Researcher: The target is the DRBM domain of Ribonuclease 3 from Dehalococcoides mccartyi.

Target sequence: DYKSRLQELIQAQLQLTPRYRITNFSGPEHNRLFIAEVYAEDRVFAEGSGRSKKEAETNAAKVALQQFEN

Starting nanobody: QVQLQESGGGLVQAGGSLRLSCAASGSINSDYDLDWDRQAPGKQRELVATIDGEGLALYADSVKGRFTISRDNAKNTVYLQMNSLKPEDTAVYYCNAERENPSGGVDNYWGQGTQVTVSS

Computed backbone of the complex, before any changes:
Amino acid sequence: DYKSRLQELIQAQLQLTPRYRITNFSGPEHNRLFIAEVYAEDRVFAEGSGRSKKEAETNAAKVALQQFEN
Amino acid sequence: QVQLQESGGGLVQAGGSLRLSCAASGSINSDYDLDWDRQAPGKQRELVATIDGEGLALYADSVKGRFTISRDNAKNTVYLQMNSLKPEDTAVYYCNAERENPSGGVDNYWGQGTQVTVSS
Repeated sequence: DYKSRLQELIQAQLQLTPRYRITNFSGPEHNRLFIAEVYAEDRVFAEGSGRSKKEAETNAAKVALQQFEN
Repeated sequence: QVQLQESGGGLVQAGGSLRLSCAASGSINSDYDLDWDRQAPGKQRELVATIDGEGLALYADSVKGRFTISRDNAKNTVYLQMNSLKPEDTAVYYCNAERENPSGGVDNYWGQGTQVTVSS
């Protein structure tokens, strides 16, 4: 679960709690695209995209994890 | 479980305004995104506006600057203020509440819809 793993890592390393927001959407129902950001306070860690809000958030978490894992 | 009921639709002349309301039977809290969708005859349903638990609103390009979504969690209600209406806005408007469930899926709750008809 990328979102849970990211929360543990960011809380341990930065003492922050990541949050998610959808920043854009486009396209018709069957071909819709959402863009999500994962952030804490005023720092954005990553963006992700997906065909649902949940998918976009999960992909944002996945990208952010790559920045913090060794 | 959440049940949703839309109201405020009707017949209006182009250039006019309407305010739609969507009342929820259960508590709407910050875990829910609240959306307005619409479906015109013979067309696909489209997302018109969405507002998250923090109050961040996003709009389809076709309605930006004319429609405003808002939520009042104390009243368990979401609103859509529609200004400068065009005949192309004619549709059944649906409200939707969605949240991520513990299994990683998404719970969606839909209203029955309210008709908006914009005459030229």

Modeller: All the structures and binding outcomes here are computed predictions, not measurements.

Researcher: Numbering sequentially along each chain, is the binder variant D33P+L56R+L58F+G104R predicted to bind better or worse than the start?

Modeller: Far worse, with no reliable placement on the target. Binder Asp33 gives up its salt bridge to target Lys53, and arginines arrive where the binder met target Arg21 and Lys54. Charge repulsion is plausible, but no single replacement can be blamed.

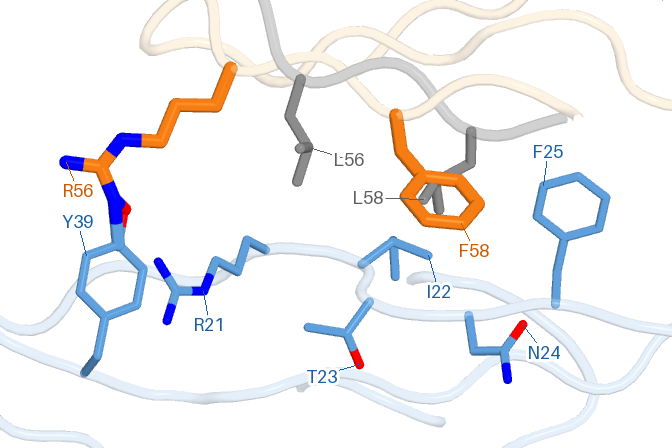
L58F and L56R near target Arg21 through Phe25 and Tyr39, with old side chains gray, new ones orange and target residues blue. Only one of the repeated predictions is pictured each time, with dashes for its possible hydrogen bonds; some don't hold up in repeat predictions, and the text doesn't count them.

Researcher: Would L58A be a stronger or a weaker candidate?

Modeller: Neither; it is predicted to be about equivalent, so the start remains the incumbent. Leu58, in the binder's CDR2 loop, lies along target strand residues Ile22 through Phe25. Alanine still reaches Ile22 and Phe25, though elsewhere binder Val106 leaves target Lys54. Leucine's full bulk seems dispensable.

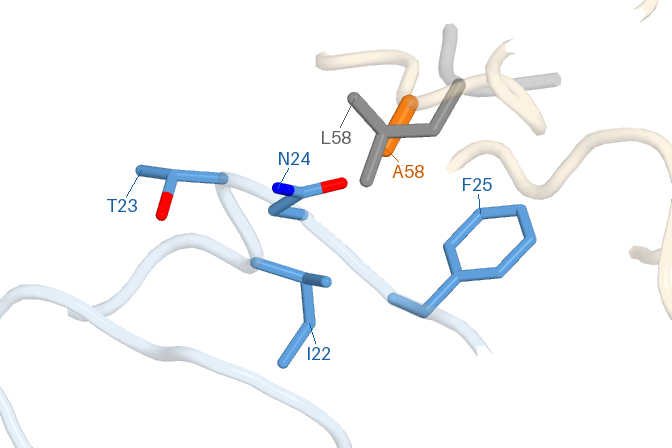
L58A beside target Ile22, Thr23, Asn24 and Phe25.

Researcher: If the binder carried D31I, would predicted binding get stronger?

Modeller: No, it is expected to stay about the same, and the replacement is not kept. Neither aspartate nor isoleucine at this CDR1 position makes lasting contact with the target, which probably explains the indifference.

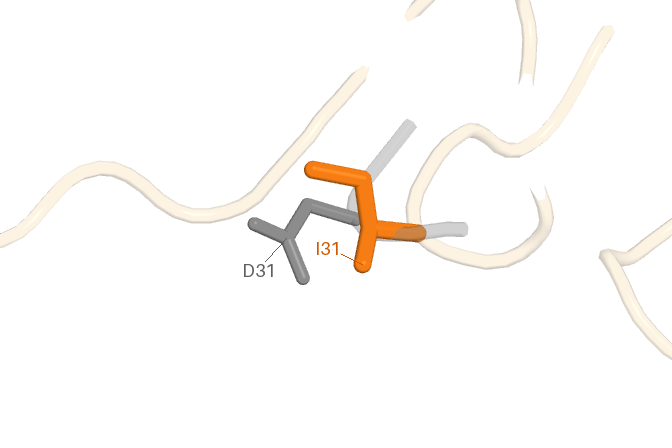
D31I, with no target residue close enough to be drawn.

Researcher: Does L58F alone hurt or help?

Modeller: It hurts predicted binding. The ring covers the same target stretch as leucine, but other contacts shift. Binder Gln44 loses its hydrogen bond to target His30, and binder Asp33 nears the like-charged target Glu57. Those costs may outweigh a new salt bridge from binder Asp37 to target Arg32 and contact between binder Arg45 and target Glu29.

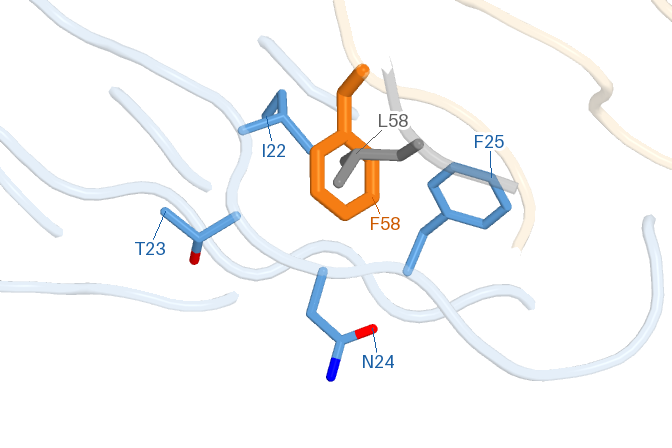
L58F beside target Ile22 through Phe25.

Researcher: How does E54D+L58E+E98G+G105D look for binding?

Modeller: Very poor in prediction, with no convincing complex. Binder Glu98 loses its salt bridge to target Lys53, and the acid paired with target Arg19 is shortened. New acids also replace binder Leu58, on the target strand, and Gly105, which grazed target Lys54. Their separate effects are unknown.

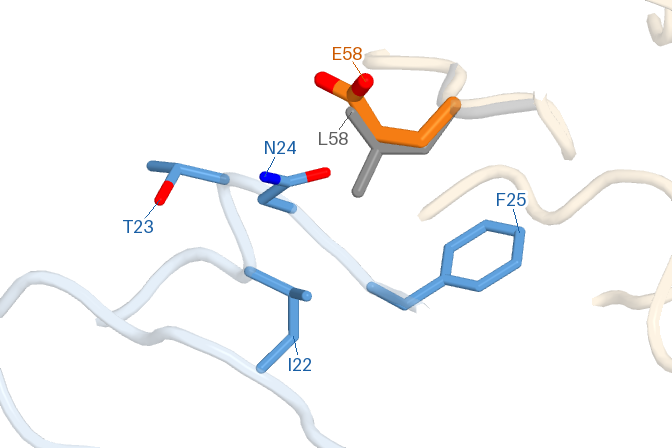
L58E laid onto the earlier design's pose, near target Ile22 through Phe25.

Researcher: I'm deciding whether to order L56P. Is it better or worse than the incumbent?

Modeller: Far worse; predicted binding drops sharply, and no dependable binding mode remains. Binder Leu56 rests against target Arg21. Proline offers less reach and constrains the backbone, so it may both remove that contact and distort CDR2.

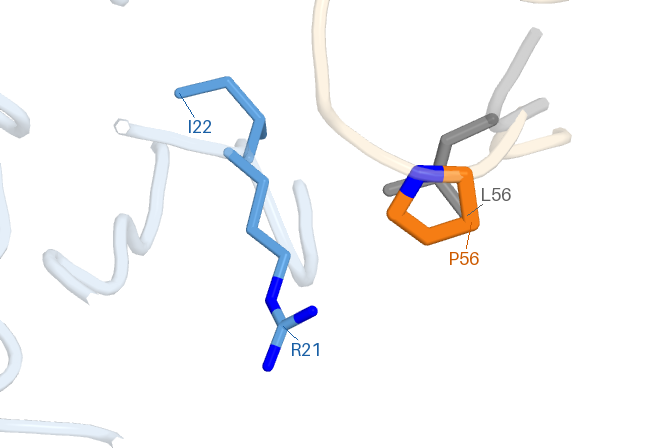
L56P near target Arg21 and Ile22.

Researcher: Would E100L make a stronger or a weaker candidate?

Modeller: Much weaker, the prediction suggests, with no settled position on the target. Glu100, in the binder's CDR3, forms a salt bridge with target Lys3 and leans on Lys54. It also sits near the target's negative Glu57, but pairing with lysine apparently matters more than relieving that repulsion.

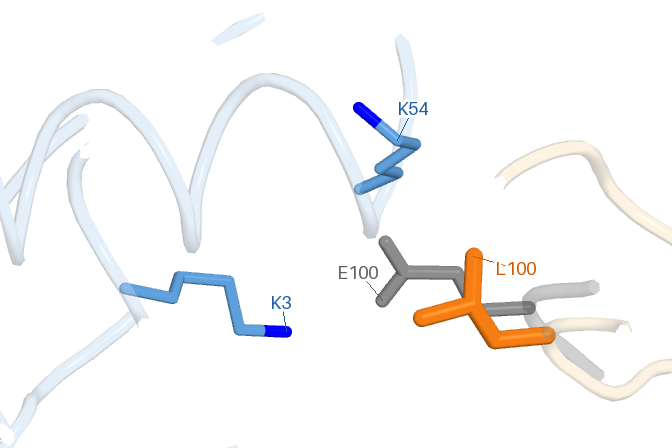
E100L laid onto the earlier design's pose, near target Lys3 and Lys54.

Researcher: Would D35W+T50E+L56V+V106W strengthen modelled binding?

Modeller: No, it is predicted to weaken greatly, leaving the complex uncertain. In the incumbent, binder Asp35 and Thr50 hold target Lys53 by a salt bridge and a hydrogen bond, while binder Leu56 and Val106 touch target Arg21 and Lys54. Lost charge pairing and crowding by tryptophan are possible causes, neither isolated here.

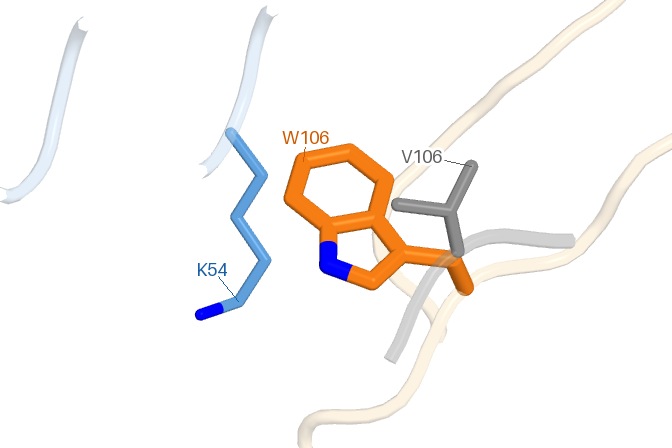
V106W laid onto the earlier design's pose, near target Lys54.

Researcher: Say whether L56F hurts or helps.

Modeller: It helps predicted binding and becomes the incumbent. Phenylalanine keeps leucine's contact with target Arg21, which now also forms salt bridges with binder Asp52 and Glu54. Binder Arg45 gains a backbone hydrogen bond with target Arg32. An aromatic face suits arginine's flat, charged group and may position it for the acids.

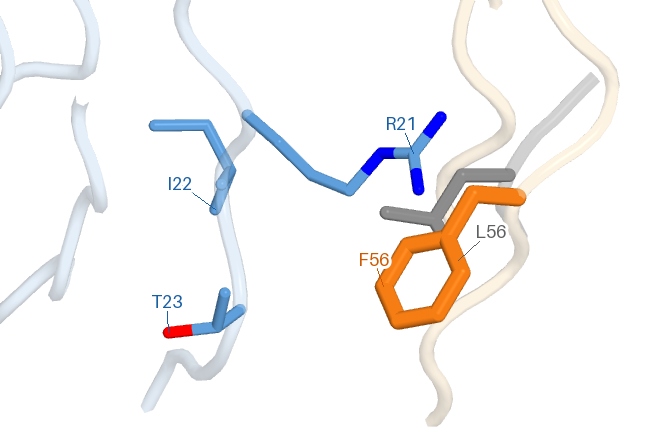
L56F beside target Arg21, Ile22 and Thr23.

Researcher: How does G104W look?

Modeller: Poor; modelled binding deteriorates. Binder Gly104 makes a backbone hydrogen bond with target Lys54, whereas tryptophan finds no stable partner. The bond between binder Arg45 and target Arg32 also disappears. Glycine may allow a CDR3 shape that a bulky residue disfavors.

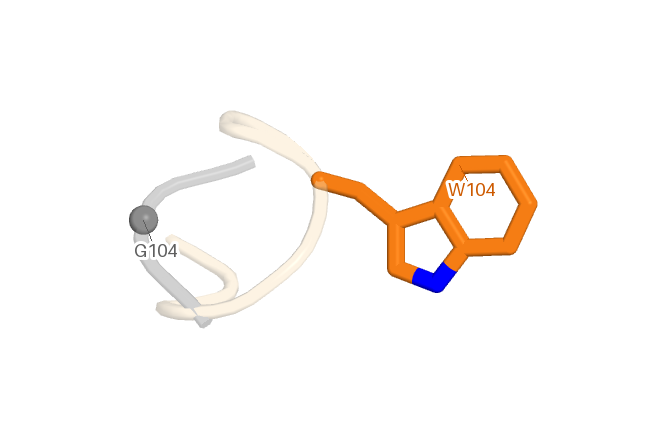
G104W with the old binder laid onto the new pose and no target residue close enough to be drawn.

Researcher: Is D33Y expected to bind better or worse than the incumbent?

Modeller: Better; predicted binding improves, and it is carried forward with L56F. Aspartate offered a salt bridge to target Lys53. Tyrosine instead fits against target Ile22, Lys53 and Glu57, and hydrogen-bonds to Glu57. That broader fit seems to more than repay the lost charge, perhaps because binder Asp35 and Glu98 still pair with the lysine.

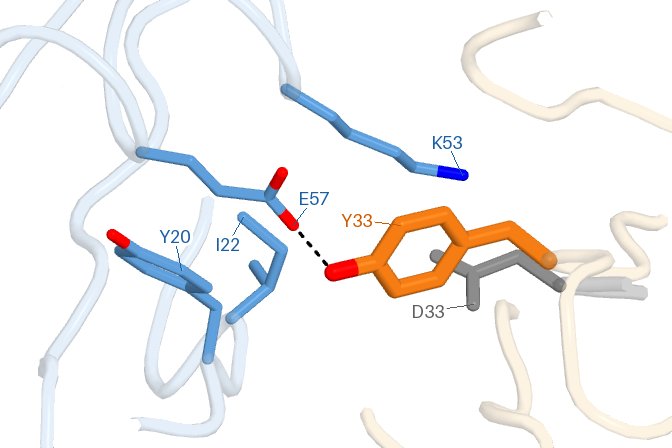
D33Y among target Tyr20, Ile22, Lys53 and Glu57.

Researcher: Would D52N be a stronger or a weaker candidate?

Modeller: Weaker, by prediction. Binder Asp52 forms a salt bridge with target Arg21, while the neutral asparagine only brushes target Tyr20 and Arg21. Binder Thr50 also loses its hydrogen bond to target Lys53. In this setting, nothing appears to compensate for the missing charge.

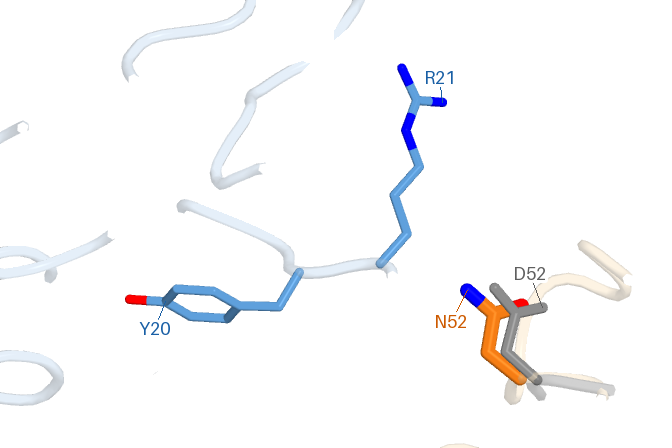
D52N near target Tyr20 and Arg21.

Researcher: With D52N+E54D+L58R+Y59N, would predicted binding get stronger?

Modeller: Yes, it is computed to strengthen, and all four replacements join the incumbent. Binder Arg58 gives up leucine's contact with target Ile22 but lies along Thr23 through Phe25, hydrogen-bonding to Asn24 and the Thr23 backbone. Binder Asn52 trades its salt bridge for simple contact with target Arg21 and hydrogen bonds to Tyr39 and the Tyr20 backbone.

The binder's shorter Asp54 keeps the salt bridge to target Arg19 and also bonds to Tyr39. Binder position 59 only skims target Phe25, before and after. Elsewhere, binder Tyr33, Thr50 and Phe56 gain contact with target Arg21, Ile22 and Thr23, respectively. No replacement earns the credit alone, but D52N, unfavorable by itself, makes different contacts in this company.

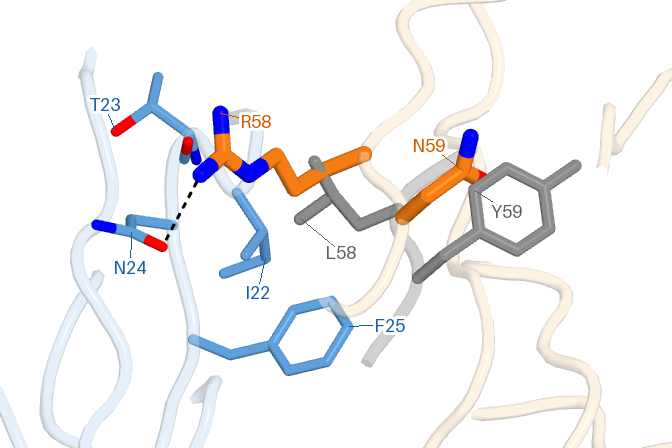
L58R and Y59N near target Ile22 through Phe25.

Researcher: Does G105N hurt or help?

Modeller: Neither, in the prediction, so the incumbent stands. Binder Gly105 has only a glancing contact with target Lys54, and asparagine makes no persistent one. There seems little to lose here.

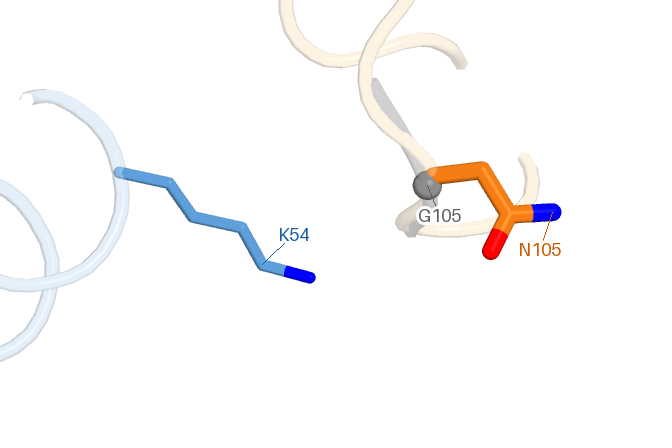
G105N near target Lys54.

Researcher: How does T50G+D54R+F56M+G104W look for binding?

Modeller: Very poor; predicted binding falls steeply, with no credible docking. The binder loses the threonine against target Ile22 and Phe25 and the ring against Arg21 and Thr23. Arginine replaces the acid paired with target Arg19, inviting repulsion. G104W is already unfavorable alone, but the shares of blame are unresolved.

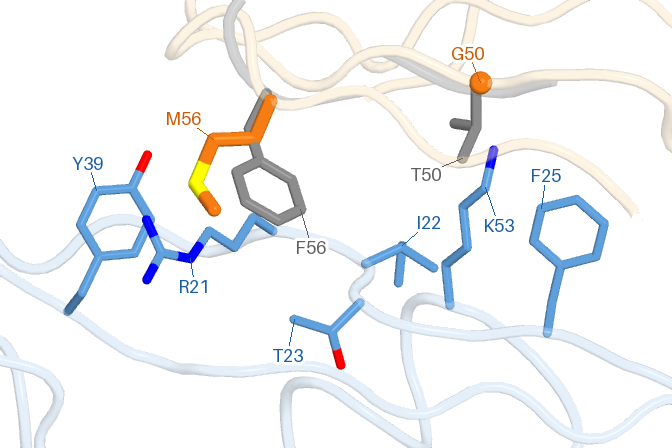
T50G and F56M laid onto the earlier design's pose, near target Arg21, Ile22, Thr23 and Phe25.

Researcher: Would Y33F be a better or worse order than the incumbent?

Modeller: Worse; predicted binding drops. The ring still touches target Arg21, Ile22, Lys53 and Glu57, but without the hydroxyl it cannot hydrogen-bond to Glu57. This suggests that the bond is part of tyrosine's advantage.

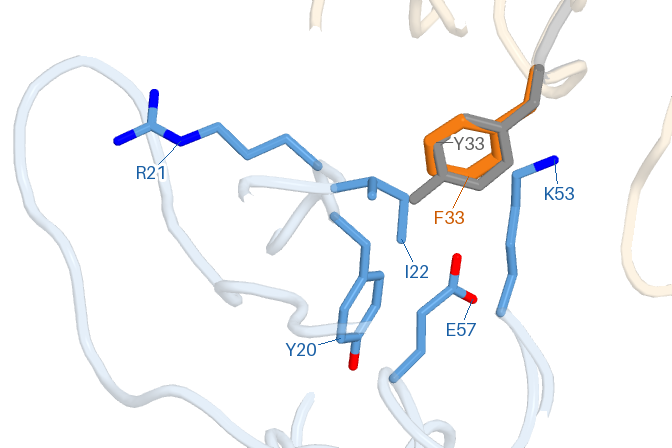
Y33F among target Arg21, Ile22, Lys53 and Glu57.

Researcher: Is T50Y a stronger or a weaker candidate?

Modeller: Far weaker, as modelled. Binder Thr50 nestles against target Ile22 and Phe25. Tyrosine keeps Ile22 and bonds to its backbone, but loses Phe25. Binder Tyr33 also parts from target Arg21, while binder Asn52 and Arg58 lose hydrogen bonds to target Tyr39 and Asn24. The large ring probably displaces its neighbors.

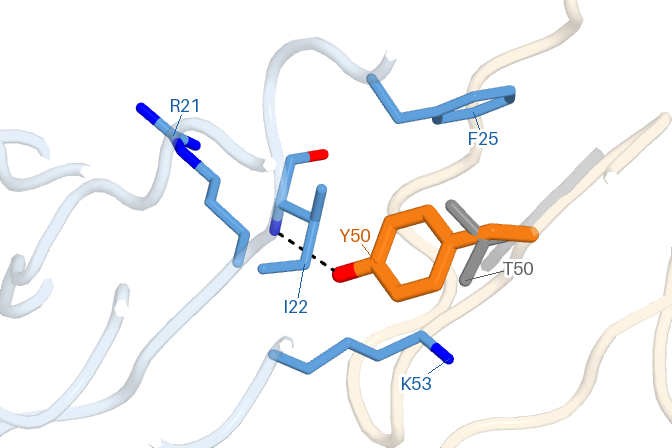
T50Y near target Arg21, Ile22, Phe25 and Lys53.

Researcher: If the binder carried Y33V, would modelled binding get stronger?

Modeller: No, it is predicted to weaken instead. Valine touches only target Lys53, giving up Arg21, Ile22 and the hydrogen-bonded Glu57. It appears too short to span this site.

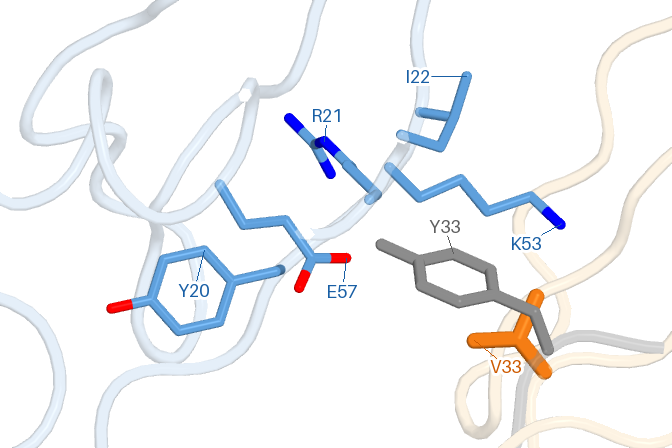
Y33V among target Arg21, Ile22, Lys53 and Glu57.

Researcher: Which design is best overall?

Modeller: The incumbent carrying D33Y+D52N+E54D+L56F+L58R+Y59N. It is predicted to bind far better than the start, with a confidently modelled interface.

Final sequence: QVQLQESGGGLVQAGGSLRLSCAASGSINSDYYLDWDRQAPGKQRELVATINGDGFARNADSVKGRFTISRDNAKNTVYLQMNSLKPEDTAVYYCNAERENPSGGVDNYWGQGTQVTVSS

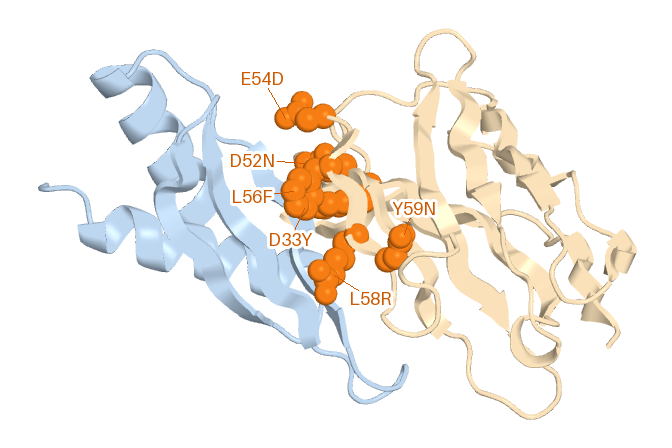
The whole final complex, with the target pale blue, the binder pale orange and side chains that differ from the start as orange spheres.

Researcher: What does this target want from a binder?

Modeller: The predictions favor acids facing its basic residues: binder Asp35 and Glu98 at target Lys53, Glu100 at target Lys3, and Asp54 at target Arg19. They favor aromatic rings in particular places: Phe56 against target Arg21, and Tyr33 with its hydroxyl reaching target Glu57.

Along the target's strands, they favor hydrogen bonding from binder Asn52 and Arg58, supported only as a set with Asp54 and Asn59. A compact Thr50 suits target Ile22 and Phe25, with binder framework residues Leu47 and Ala60 also covering Phe25. Binder Gly104 and Val106 hold target Lys54.

In the binder, the predictions argue against large rings at 50, 58 and 104, proline at 56, leucine in place of Glu100, and stripping Tyr33 of its hydroxyl or ring. The single replacements at 31 and 105 offer no predicted gain.